Substitutions in a minibinder against PilT

The target is the archaeal twitching motility protein PilT, or possibly one domain of it.

Target sequence: MVMRKMKVVADTNFLLMPFQFKINLDAELRRLFGKYEVYVPSAVLEELENIGATDAKAALKLASRYRVVKCPECMEADECVLWVAKSIGGAVMTNDKVLREWARREGLAVVYMRGKSHLVCDGVQ

Starting binder sequence: NERLRRLRQRIALRIYQYRKRLRRARRRFRESGGSELLEYIVEIIIILIELLIDLIKEIIESQ

Here is the predicted structure of the unmutated complex.
């Protein structure tokens, strides 16, 4: 039996979340998926750099622990999140309702925060 | 001062959200071949109204 790691792709607001709310990201992802790998599109890192707020700087540090995927040059961050998710067969991690709905329309699973305290996944299998 | 620092962070995060909405509206306008110009203009106006409301709330809270 082959155990597969769940691949997840983070958008900007999802990476800001652990510094805005009391949530243990690693514990919640382990609870949902067991083994997982987090991917961060380069356009998301650029967005975090452009925000410049304290939470964005902390999110950049968090993102440095994850796998960075280079985005095509002219691709916007939300497009790149979906593109990476399709490319690697992963779920989209976002708290942005527009991106969540877009990902679901594209057939991608989504991970988002519920109740300011835990994560839920929609669309797996 | 901590209050000023937190205010600057809130403003930075709001600006990020407004920029994201504008980028999405601009993309829809480009992808439509220009047919959604009115919708793009409306989104800009809505964002300006929301910014004005944000400003009013900051003034009220400072009293």
């Amino acid at each position: 039996m082959v155990m597969r790691k769940m691949k997840v792709v983070a958008d900007t607001n999802f990476l800001l979340m652990p510094f805005q709310f009391k949530i243990n990201l690693d514990a919640e992802l382990r609870r949902l998926f067991g083994k997982y790998e987090v991917y961060v599109p380069s356009a998301v890192l650029e967005e975090l750099e452009n925000i410049g707020a304290t939470d964005a700087k902390a999110a950049l540090k968090l993102a440095s622990r994850y796998r960075v995927v280079k985005c095509p040059e002219c691709m916007e961050a939300d497009e790149c999140v979906l593109w990476v998710a399709k490319s690697i067969g992963g779920a989209v991690m976002t708290n942005d309702k527009v991106l969540r709905e877009w990902a679901r329309r594209e057939g991608l699973a989504v991970v988002y925060m519920r109740g300011k305290s835990h994560l839920v996944c929609d669309g797996v299998q | 001062n901590e209050r000023l620092r937190r205010l600057r962070q809130r403003i930075a995060l709001r600006i990020y959200q407004y920029r994201k909405r504008l980028r999405r509206a601009r993309r829809r306008f480009r992808e439509s071949g220009g047919s959604e110009l009115l919708e793009y203009i409306v989104e800009i106006i809505i964002i300006l109204i929301e910014l004005l409301i944000d400003l009013i709330k900051e003034i009220i809270e400072s009293q």

All structures and effects here are computed by comparing predicted interfaces, and none is measured.

Step 1. The Y16->I, R27->K variant is predicted to bind less tightly than the parent, the best design so far, which is initially the starting binder. In the parent, Y16 lies against the target's T12 and I51, while R27 forms salt bridges with the target's D78 and E79 and rests on W102. Isoleucine is shorter than tyrosine and has no ring, and lysine keeps arginine's charge but lacks its flat guanidinium group. Either change could spoil the fit, but the variant cannot be placed reliably on the target, so its contacts are unknown.

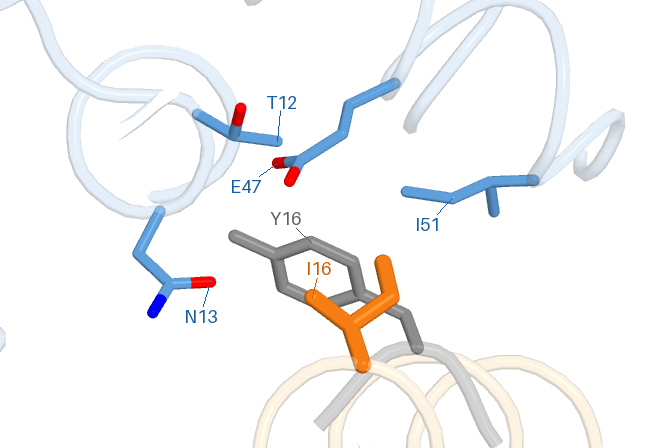
Y16->I near the target's T12, N13, E47 and I51, with the old side chain in gray, the new one in orange and target residues in blue. Only one of the repeated predictions is pictured each time, with dashes for its possible hydrogen bonds; the discussion ignores those that don't recur across predictions.

Step 2. With L13->E and R24->K in place, the binder is expected to bind much worse than the parent. The binder's L13 normally touches the target's L16, and its R24 pairs with the target's D78 and D96 while lying against V98. The model finds no dependable pose for the variant. Glutamate may be costly beside a leucine, and lysine may not span the aspartates as arginine does.

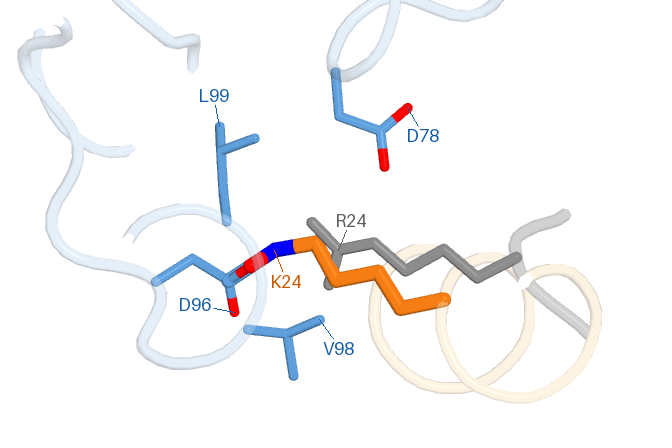
R24->K beside the target's D78, D96, V98 and L99.

Step 3. The prediction for K20->S with R27->Y places it far below the parent. These substitutions remove the positive charges that let the binder's K20 pair with the target's D96, and its R27 with D78 and E79. Neither serine nor tyrosine can form a salt bridge, which may matter on so acidic a surface. The variant's placement is uncertain, and the loss cannot be divided between the substitutions.

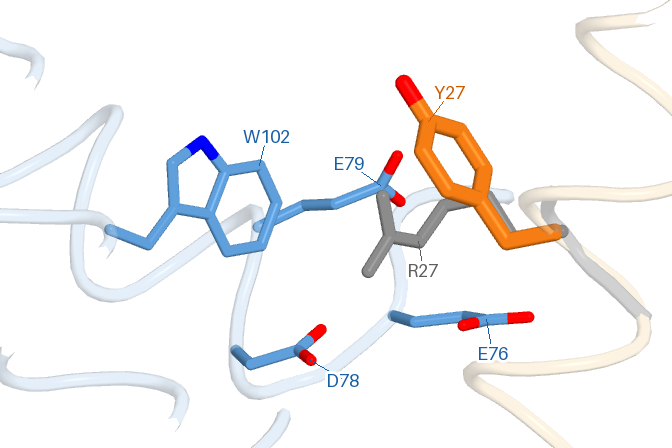
R27->Y, overlaid on the parent's pose, with the target's E76, D78, E79 and W102.

Step 4. Combining Y16->T with R24->Y gives a binder predicted to be looser than the parent. Threonine is probably too small to cover the target's T12 and I51 as the binder's Y16 does, and tyrosine at position 24 gives up the salt bridges to the target's D78 and D96. Without a trustworthy pose, there is no telling whether the new ring offers anything in return.

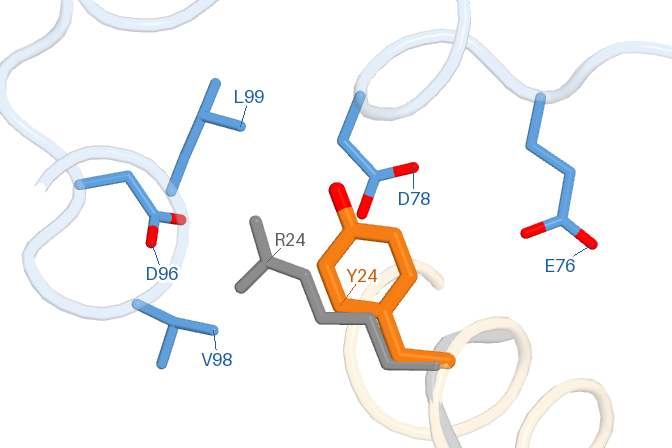
R24->Y, overlaid on the parent's pose, with the target's D78, D96 and V98.

Step 5. Between the parent and the R24->W, E31->D variant, neither is predicted to be clearly the better binder. The binder's W24 loses the salt bridges to the target's D78 and D96, but packs against V98 and W102, while the binder's R23 takes up a salt bridge with D78. The shorter D31 no longer holds a negative charge near the target's E79. Elsewhere, the binder's L13 reaches the target's A53, and its Q9 trades packing on D55 for a hydrogen bond to T54. Gains and losses seem to cancel, so the parent stays, but arginine at position 24 appears replaceable.

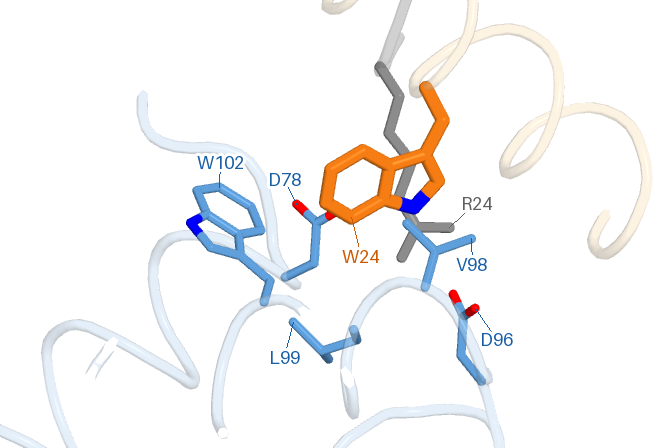
R24->W among the target's D78, D96, V98 and W102.

Step 6. For L13->Q with R24->W, predicted affinity is severely compromised, and no convincing complex emerges. Since W24 is tolerated in step 5, suspicion falls on the polar glutamine, which replaces the binder's nonpolar contact with the target's L16. The comparison is imperfect, because step 5 also includes E31->D.

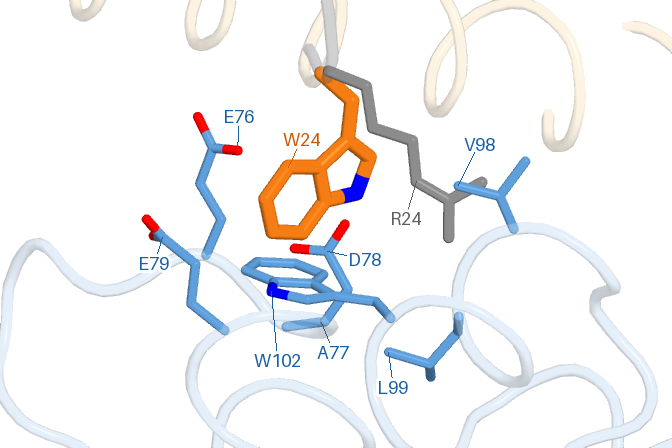
R24->W, overlaid on the parent's pose, with the target's D78, E79, V98 and W102.

Step 7. The variant carrying only R24->K is predicted to bind less tightly than the parent. Its pose is unreliable, but this time the loss belongs to a single substitution. Positive charge alone is evidently not enough at the binder's position 24, perhaps because lysine's slender chain fits the site around the target's D78, D96 and V98 poorly. The larger drop in step 2 also suggests that L13->E does harm of its own.

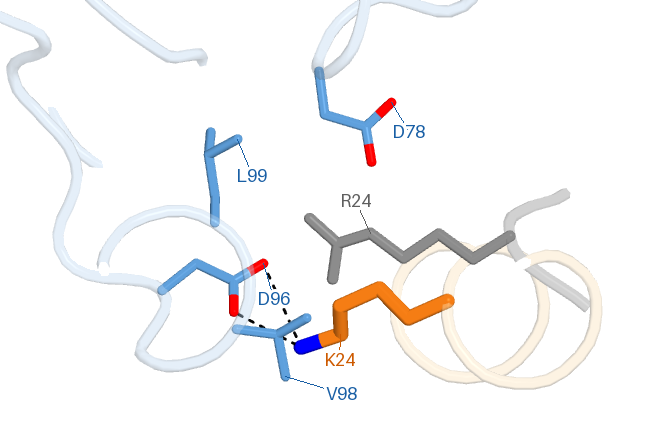
R24->K with the target's D78, D96, V98 and L99.

Step 8. With Y16->R and E31->D, the modelled binding is much worse than the parent's, and the binder has no well-defined position on the target. D31 is tolerated in step 5, making R16 the likelier cause, though it is not tested alone. A flexible, charged side chain is probably a poor stand-in for a ring lying against the target's T12 and I51.

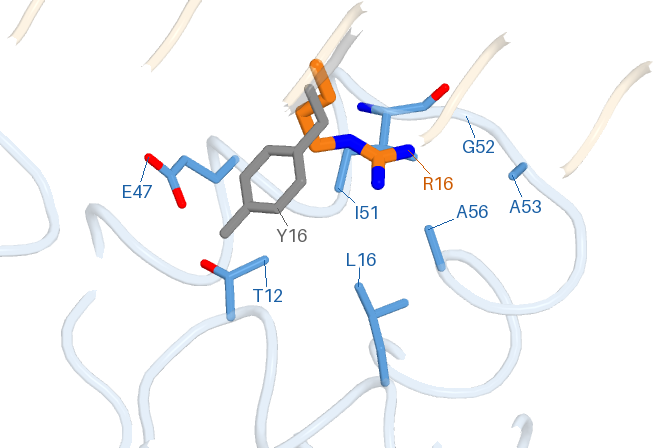
Y16->R, overlaid on the parent's pose, with the target's T12, L16, E47 and I51.

Step 9. The calculation puts R23->K about level with the parent. The binder's R23 packs against the target's E76, and K23 forms a salt bridge with the same residue. That brings no clear benefit, possibly because the pair is exposed to water, which weakens the attraction between charges. The parent is kept.

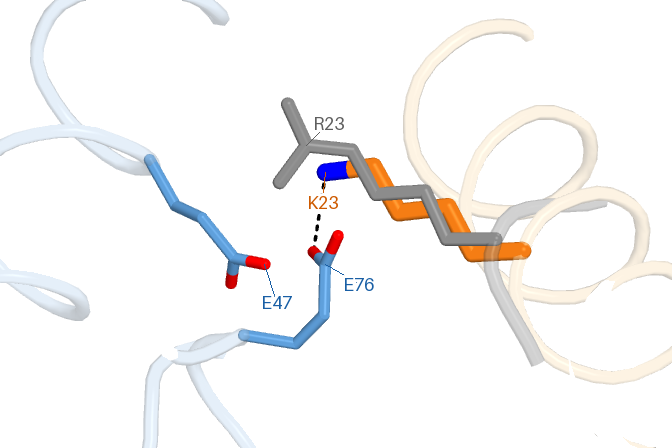
R23->K near the target's E47 and E76.

Step 10. A12->E together with L13->M yields a binder expected to be looser than the parent. The binder's A12 only grazes the target's I51 and A53, so glutamate would bring a charge to a nonpolar patch. Methionine stays hydrophobic, but is more flexible than the leucine that meets the target's L16. Either could be responsible, and the modelled pose is too uncertain to decide.

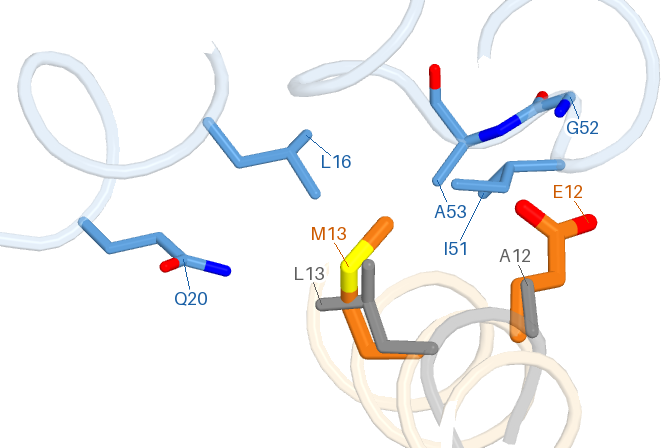
L13->M and A12->E near the target's L16, Q20, I51 and A53.

Step 11. Comparing the parent with the R23->H, R30->K variant, the prediction favors neither. The binder's H23 lies against the target's E76 much as arginine does, and K30 gives up only a glancing contact with E76. Little changes at the interface, and neither substitution is carried forward.

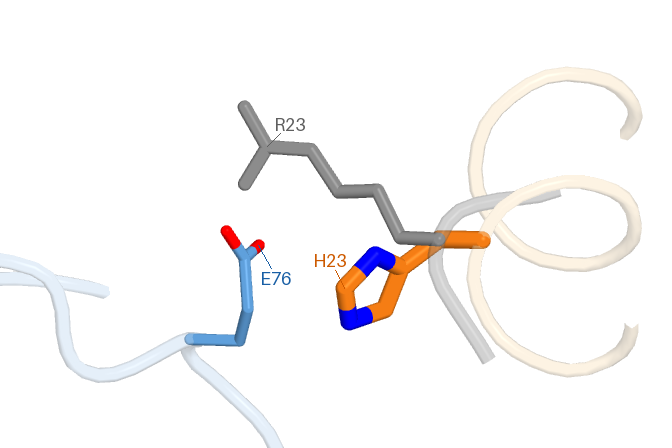
R23->H beside the target's E76.

Step 12. With R23->G and E31->N, predicted affinity is essentially unaltered. The binder's G23 scarcely reaches the target's E76, and the neutral N31 removes a repulsion with the target's E79 without making a lasting contact. The binder's K20 switches its salt bridge from the target's D96 to E47, and its L13 loses touch with the target's L16. The parent stays. Together, steps 9, 11 and 12 suggest that position 23 contributes little in this design.

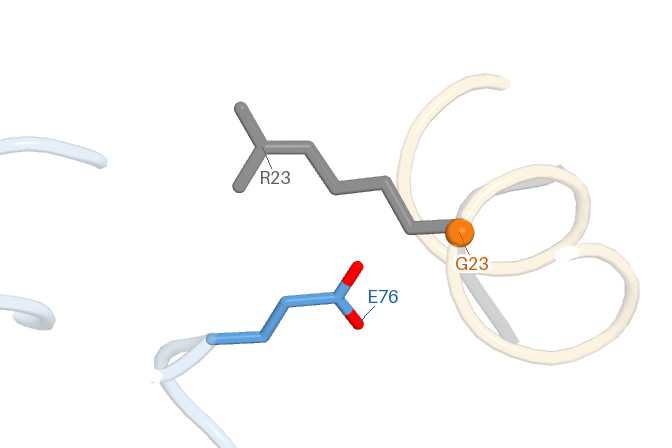
R23->G beside the target's E76.

Step 13. The A12->L, K20->L variant is predicted to bind more tightly than the parent. The binder's L12 packs against the target's A53, which alanine hardly reaches. Nearby, the binder's L13 also gains contact with A53, and its Q9 gains packing and a hydrogen bond with the target's T54. L20 gives up the salt bridge to the target's D96 and only brushes D78 and D96. A closer fit around A53 may outweigh that loss, although the substitutions are not tested separately. Both enter the new parent.

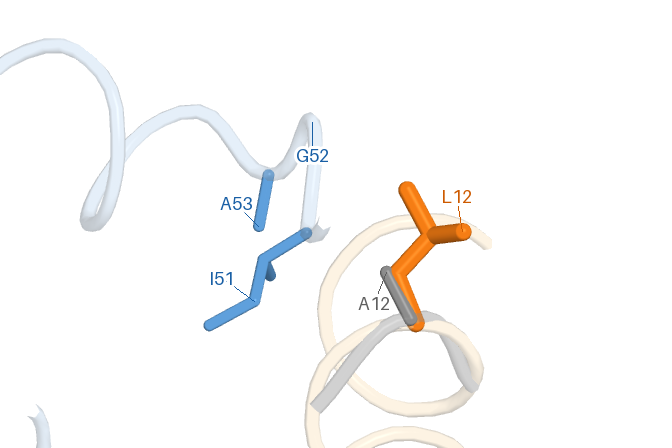
A12->L near the target's I51, G52 and A53.

Step 14. With L13->N and R27->F in place, the binder is expected to bind far worse than the new parent. Asparagine puts a short polar group where the binder's L13 now meets the target's L16 and A53. Phenylalanine might suit the target's W102, but cannot replace the salt bridges from R27 to D78 and E79. No reliable pose is available to test either explanation.

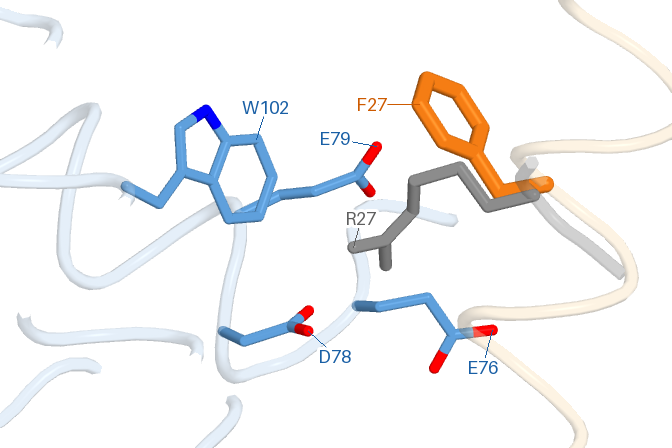
R27->F, overlaid on the parent's pose, with the target's E76, D78, E79 and W102.

Step 15. The model ranks Q9->Y with L20->K well below the parent, by a large margin, and cannot settle on a pose. The binder's Q9 hydrogen bonds to the target's T54 and D55, including their backbone, and a bulky tyrosine is unlikely to reproduce that arrangement. L20->K restores a lysine that the starting binder accommodates, so Y9 is the stronger suspect, though the reversal may also contribute.

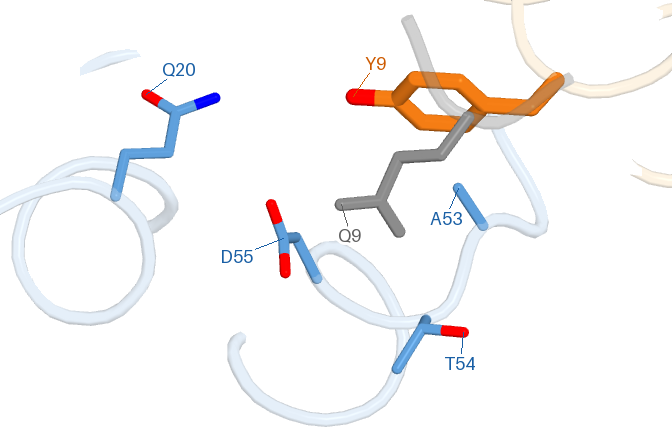
Q9->Y near the target's Q20, A53, T54 and D55.

Step 16. Making Q9->N and I56->F produces a binder predicted to be tighter than the parent. The binder's N9 keeps the hydrogen bonds to the backbone of the target's T54 and D55, and packs against both residues. The binder's L13 now reaches D55, and its R8 hydrogen bonds to the backbone of the target's G52. Against this, R8 approaches the target's like-charged K57, and R27 loses its salt bridge to E79. The shorter amide may draw the helix closer. Position 56, on the binder's second helix, has no persistent target contact before or after, but an indirect effect cannot be excluded. Both substitutions are carried forward.

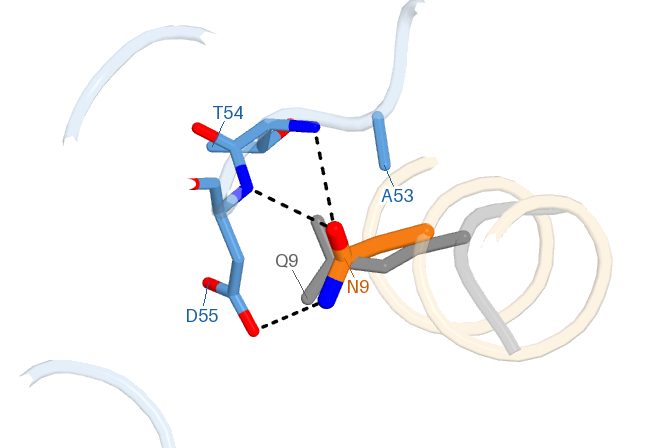
Q9->N beside the target's A53, T54 and D55.

Step 17. Of the parent and the R24->H variant, the variant is the better predicted binder. The binder's H24 replaces the salt bridges to the target's D78 and D96 with a hydrogen bond to D96, and packs against D96 and V98. The binder's L20 settles onto D96, and its Y16 gains contact with the target's L16. Y16 also loses a hydrogen bond to the target's E47, and R27 a salt bridge to E76. A compact polar ring seems to suit this site, suggesting, with the lysine and tryptophan results, that fit matters more here than charge. H24 is kept.

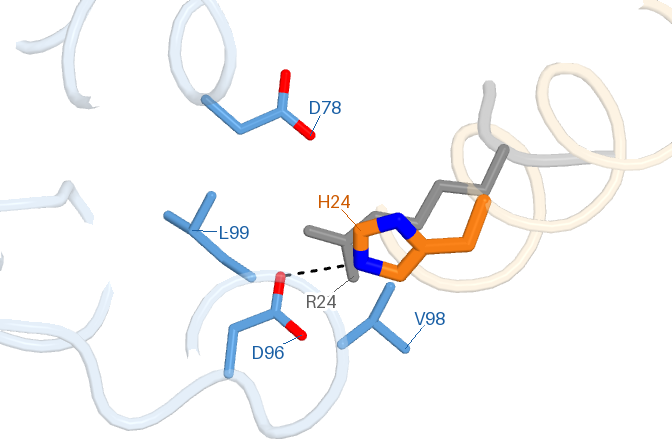
R24->H among the target's D78, D96, V98 and L99.

The best design overall carries Q9->N, A12->L, K20->L, R24->H and I56->F. It has a confidently modelled interface and is predicted to bind far better than the starting binder.

Final binder sequence: NERLRRLRNRILLRIYQYRLRLRHARRRFRESGGSELLEYIVEIIIILIELLIDLFKEIIESQ

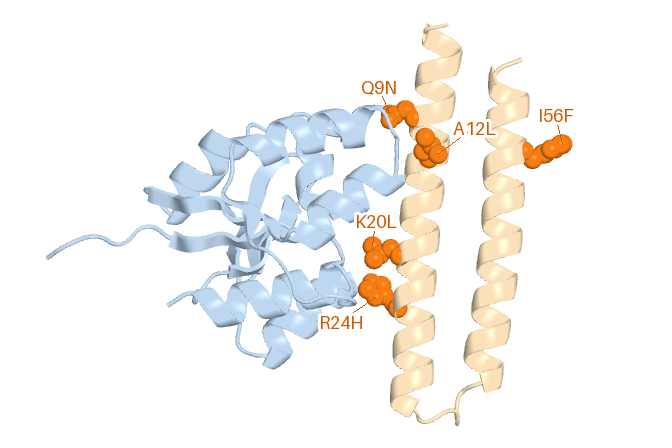
The final complex, with the target in pale blue, the binder in pale orange and the side chains that differ from the start as orange spheres.

The predictions favor a binder whose first helix joins a largely nonpolar patch of PilT to an acidic one. At the nonpolar end, they favor a small amide at binder position 9 for the backbone of the target's T54 and D55, and leucines at 12 and 13 to cover A53 and L16. Tyrosine at 16 lies across the target's T12, N13, L16, E47 and I51, and hydrogen bonds to N13. Toward the acidic end, they favor leucine at 20 against D96, histidine at 24 between D96 and V98, and arginine at 27 to pair with D78 and rest on W102. The binder's R23 and R26 also form salt bridges with the target's E76, and R23 with E47 and D78, though position 23 tolerates change in the starting design.

The predictions disfavor lysine at 24, polar or charged residues at 13, and probably glutamate at 12 and a bulky ring at 9. Every variant lacking Y16 or R27 also fares worse, although each includes a second substitution. Despite the acidic surface, the models favor close packing and well-placed hydrogen bonds over simply maximizing salt bridges.